# Mutating a minibinder against a HicB-like antitoxin domain protein

The target is a HicB-like antitoxin domain-containing protein from the Patescibacteria group.

Target sequence: MVISKPSQIKLSVSITKQGKRYVAYSPALDFVTSGRSETEARKRFAEGVLLFLEGLEEMGTTEEVLKSLGWERERKQWQPPKIVSHSSMSLRIPVAV

Starting minibinder: QALEELPREEFSEEDLEELRKAAEKIKKASDWKSMVKDAAKIVNILRLRGFPDIGPYFPDEDDNVFVRVGRDVYNIRDVVDIILQ

Every structure and binding effect here is computed rather than measured, however believable it looks.

## Variant 1: P56E and P59V

Both prolines lie in the binder's first strand. Their original contacts are unknown, as the starting design has no reliable pose.

The variant is predicted to bind more tightly and becomes the incumbent, the best design so far. Val59 rests against target Phe31 and Thr33 and forms backbone hydrogen bonds with Val32 and Ser34, while Glu56 touches target Asp30. Proline has no backbone NH, so removing it plausibly allows strand pairing, though this test cannot separate the mutations.

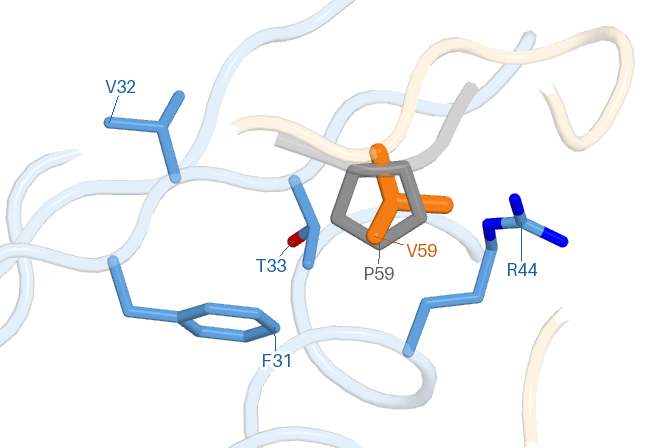
P59V beside target Phe31, Val32, Thr33 and Arg44, with the old side chain gray, the new one orange and the target blue. Only one of the repeated predictions is pictured each time, with dashes for its possible hydrogen bonds; the description keeps to bonds found in a majority of the models.

## Variant 2: K33R and R77K

Lys33, in the binder's second helix, forms a salt bridge with target Glu47 and leans on Leu51. Arg77, in the third helix, has no lasting target contact.

The variant scores level with the incumbent, which stays. Arg33 keeps both partners, Lys77 finds none, and binder Leu48 picks up target Thr61. Both swaps preserve charge, which probably explains the tie.

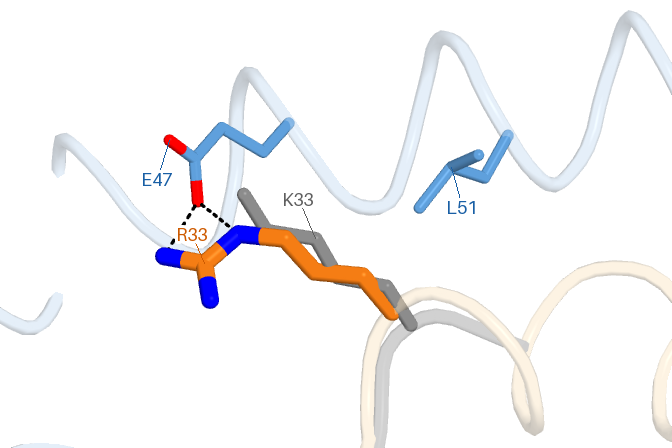
K33R with target Glu47 and Leu51.

## Variant 3: V59E

Binder Val59 sits against target Phe31 and Thr33, its backbone paired with the target's strand.

The modelled interaction gets weaker, and the mutation is dropped. No dependable pose remains. Glutamate likely suits this partly nonpolar spot poorly, and it favors strands less than valine does.

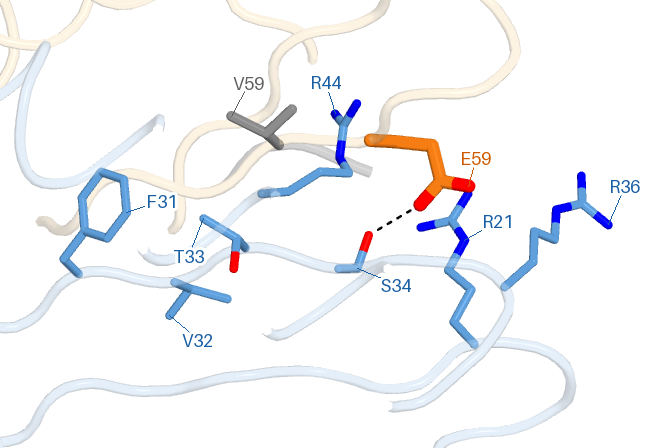
V59E near target Phe31, Val32, Thr33 and Ser34.

## Variant 4: E61S

Glu61, in a binder loop, forms a salt bridge with target Arg21, hydrogen bonds with Ser34 and Arg36, and touches Gly35.

This variant scores below the incumbent and is discarded. Ser61 retains only Gly35 and a backbone hydrogen bond to Ser34. A short, neutral side chain seems a poor match for the target's arginines.

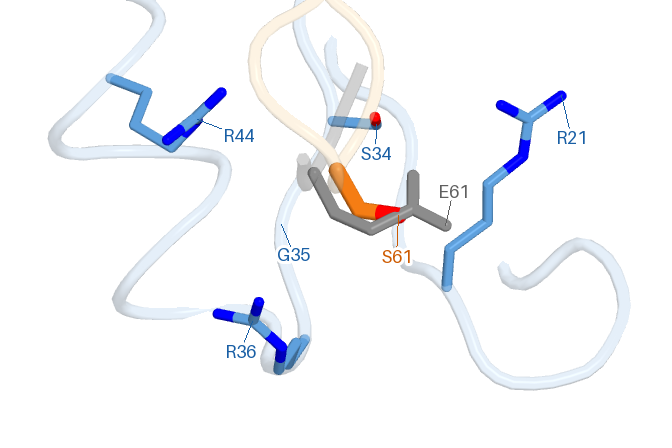
E61S among target Arg21, Ser34, Gly35 and Arg36.

## Variant 5: Y57L

Tyr57, in the binder's first strand, makes backbone hydrogen bonds with target Asp30 and Val32 and lies against Phe31 and Phe52.

The variant is predicted to bind much more tightly and takes over as incumbent. Leu57 keeps the backbone bonds and Phe31 but leaves Phe52. Binder Leu48 gains target Thr61, while binder Trp32 loses target Glu47. These contacts hardly explain so large a gain; perhaps the smaller, hydroxyl-free leucine fits this greasy patch more easily.

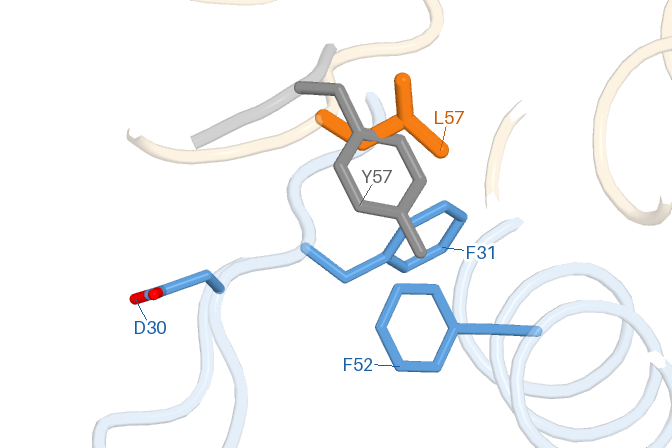
Y57L with target Asp30, Phe31 and Phe52.

## Variant 6: E56P

Binder Glu56, in the same strand, touches target Asp30 and Val32.

Restoring the original proline leaves predicted binding about the same, so Glu56 stays. Pro56 touches the same residues, and binder Leu57 reaches target Phe52. This suggests that P59V drove the gain in variant 1.

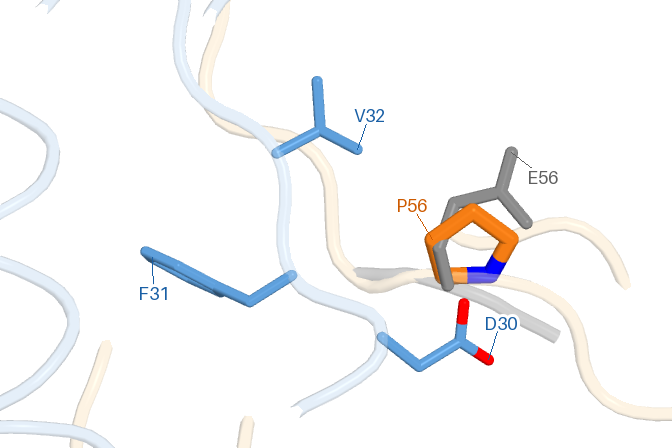
E56P next to target Asp30, Phe31 and Val32.

## Variant 7: F58L and E61D

Binder Phe58 spreads over target Arg21, Val32, Thr33 and Ser34. Binder Glu61 engages the target's Arg21 and Ser34 through Arg36.

The pair is predicted to bind more weakly and is set aside. Leu58 reaches only target Val32. Asp61 forms salt bridges with both target arginines but loses the backbone hydrogen bond to Arg36. Reduced coverage of the target's strand is a plausible cause, though either mutation could be responsible.

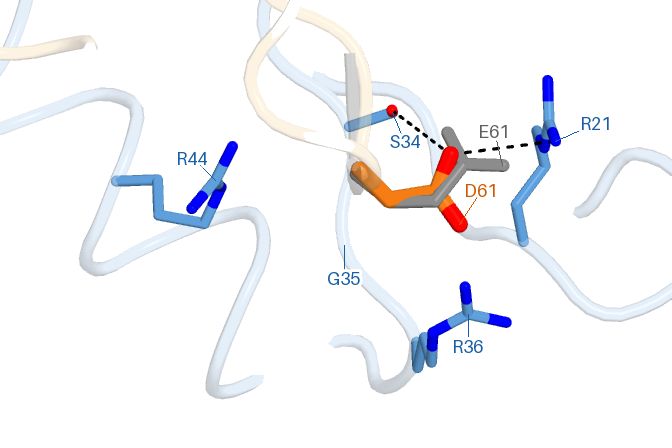
E61D with target Arg21, Ser34, Gly35 and Arg36.

## Variant 8: K33R

Binder Lys33, still paired with target Glu47 and touching Leu51, now changes alone.

The modelled interaction holds steady, and lysine remains. Arginine makes the same contacts, so either long, positive side chain appears to serve.

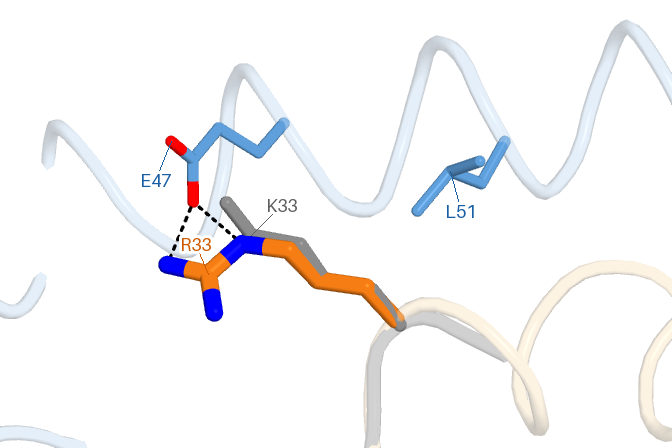
K33R beside target Glu47 and Leu51.

## Variant 9: D15E and I45L

Asp15, in the binder's first helix, has no persistent target partner. Ile45, in the second, rests on target Met59.

The modelled interaction gets stronger, making this the new incumbent. Glu15 also lacks a partner, Leu45 only grazes target Thr61, and binder Arg47 now meets target Asp30. The contacts offer no clear explanation. Both new residues favor helices more than the old ones, which may help, but neither is tested alone.

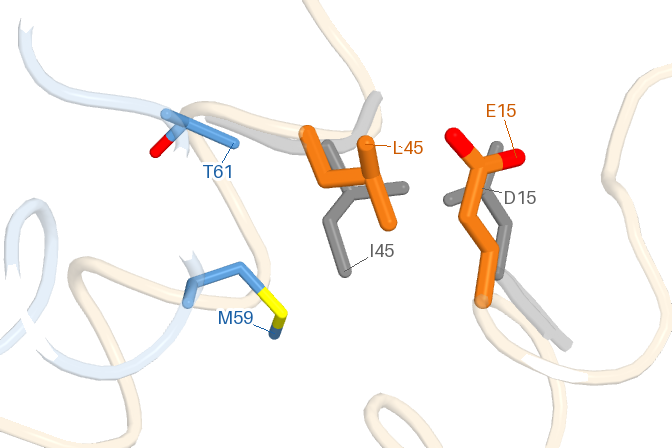
I45L and D15E, shown with target Met59 and Thr61.

## Variant 10: K33R

In the updated incumbent, binder Lys33 again contacts target Glu47 and Leu51.

The variant scores about the same and is not adopted. Arg33 reproduces the salt bridge and the packing, apparently adding nothing.

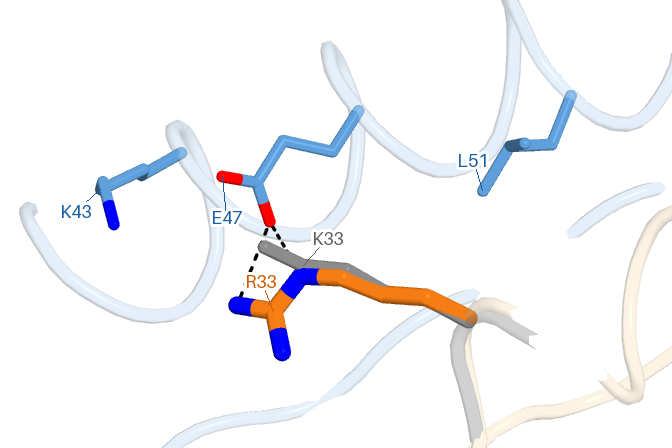
K33R near target Lys43, Glu47 and Leu51.

## Variant 11: E18K

Glu18, in the binder's first helix, lies against target Met59.

Predicted binding barely moves, so the incumbent stands. Lys18 keeps that contact and adds a hydrogen bond to the methionine's backbone. Binder Leu19 and Leu45 also reach target Met59, while binder Val36 loses target Leu51. Charge seems to matter little here.

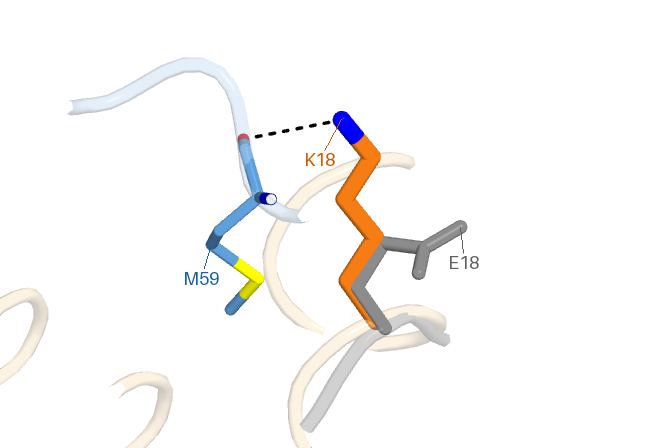
E18K against target Met59.

## Variant 12: E56P

Binder Glu56 continues to touch target Asp30 and Val32.

The variant ties with the incumbent and is not kept. Pro56 holds both contacts, binder Leu57 gains target Phe52, and binder Phe58 gains target Arg21. Extra contacts evidently need not improve the prediction.

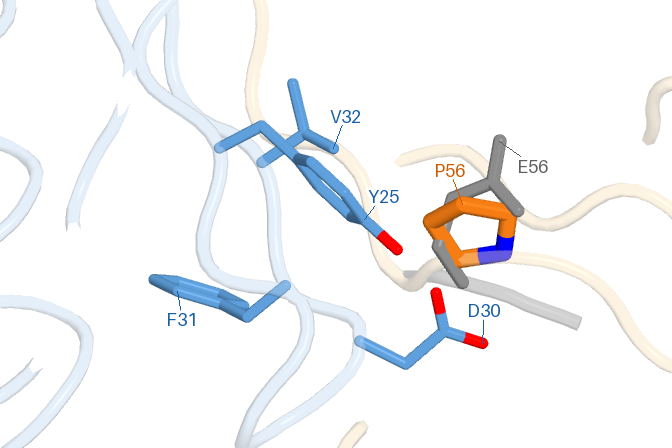
E56P with target Tyr25, Asp30, Phe31 and Val32.

## Variant 13: E18K and E56P

These mutations combine changes to binder Glu18, on target Met59, and binder Glu56, on target Asp30 and Val32.

Together they leave the modelled interaction essentially unchanged, and neither is carried forward. Lys18 again bonds to the backbone of target Met59, and Pro56 keeps its neighbors. Gains around target Met59 and Phe52 may be offset by losses at Leu51 and Asp30.

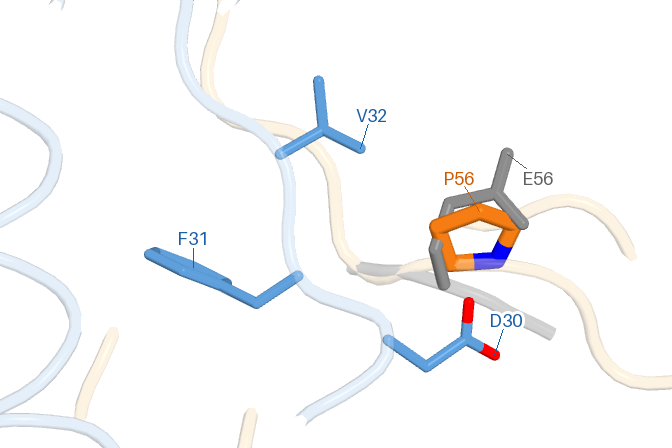
E56P alongside target Asp30, Phe31 and Val32.

## Variant 14: L48K

Leu48, in the binder's second helix, nestles against target Thr61, Glu64 and Val65.

The variant is predicted to bind more weakly, so leucine stays. Lys48 forms a salt bridge with target Glu64 but gives up Thr61 and Val65, and binder Arg47 loses target Asp30. The new charge pair probably cannot repay the lost nonpolar packing.

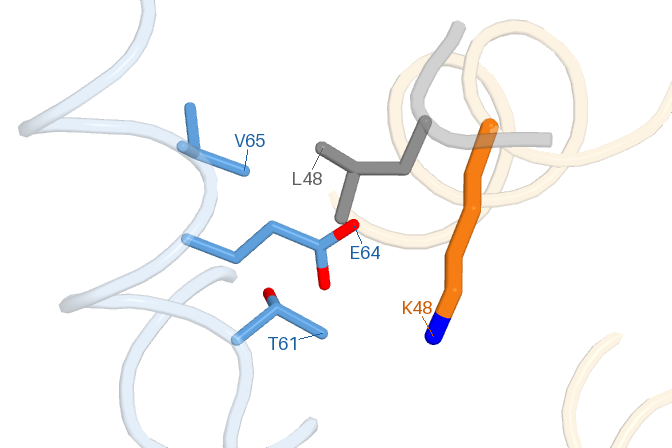
L48K with target Thr61, Glu64 and Val65.

## Variant 15: R8K and E56P

Arg8, in a binder loop, makes no sustained target contact. Binder Glu56 touches target Asp30 and Val32.

This variant scores on a par with the incumbent, which is retained. Lys8 stays unengaged and Pro56 keeps the same partners. Binder Leu45 gains target Met59 and binder Leu57 gains target Phe52, to no apparent benefit.

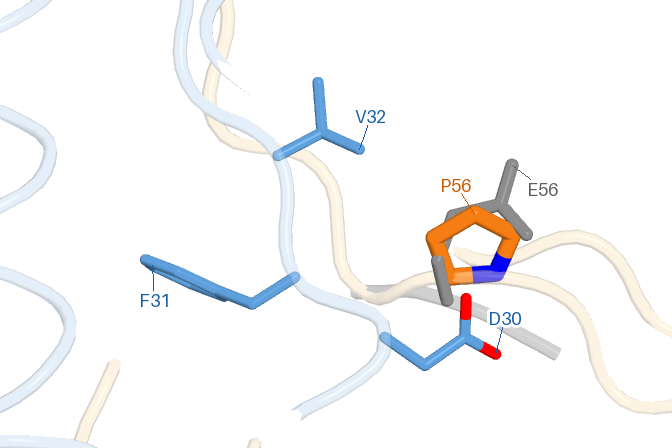
E56P by target Asp30, Phe31 and Val32.

## Variant 16: E18Y and R47T

Binder Glu18 touches target Met59. Arg47, in the binder's second helix, forms a salt bridge with target Asp30.

The modelled interaction gets weaker, and both mutations are dropped. Tyr18 still rests on target Met59, but Thr47 has no stable partner. The missing salt bridge is the likelier cause, although tyrosine may contribute.

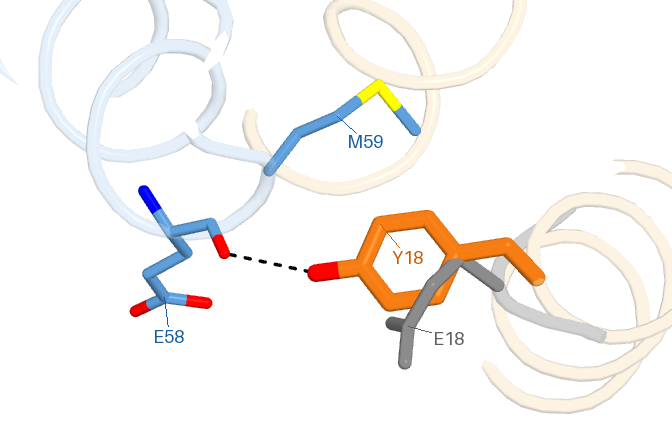
E18Y near target Glu58 and Met59.

## What the target wants

The best design is variant 9, carrying D15E, I45L, P56E, Y57L and P59V. It is predicted to bind much more tightly than the start, with a confidently modelled interface.

Final sequence: QALEELPREEFSEEELEELRKAAEKIKKASDWKSMVKDAAKIVNLLRLRGFPDIGELFVDEDDNVFVRVGRDVYNIRDVVDIILQ

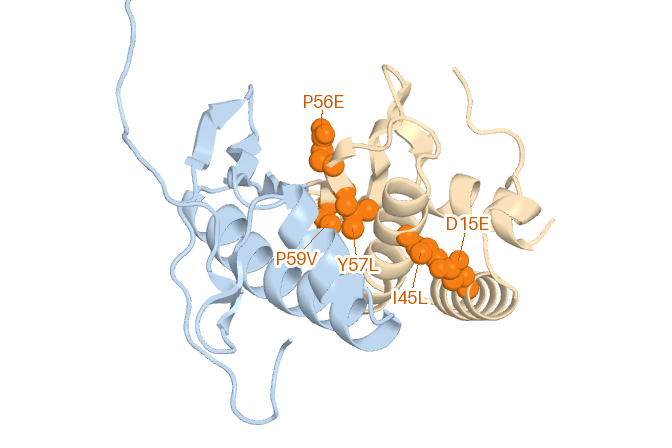
The final complex, with the target pale blue, the binder pale orange and the mutated side chains as orange spheres.

The predictions favor a binder strand that pairs with the target's Asp30 to Ser34. Its nonpolar side chains matter: Leu57 and Val59 against target Phe31, and probably the broad Phe58 over target Val32 and Ser34. Just beyond, the binder does well with acids facing target arginines. Glu61 pairs with Arg21, while the untested Asp62 and Asp63 pair with Arg36 and Arg44.

The binder's second helix carries the other side of the interface. The predictions favor nonpolar Leu48 against target Thr61 and Val65, and probably a positive residue at 47 for target Asp30. Lysine or arginine at 33 serves target Glu47. Binder Trp32, Val36, Ala40 and Asn44 add packing, and Lys37 and Lys41 pair with target Glu58, but these are untested.

Binder position 56 tolerates glutamate or proline, and 18 glutamate or lysine. The predictions argue against glutamate or proline at 59, tyrosine at 57, serine at 61, and trading the packing at 48 for a salt bridge.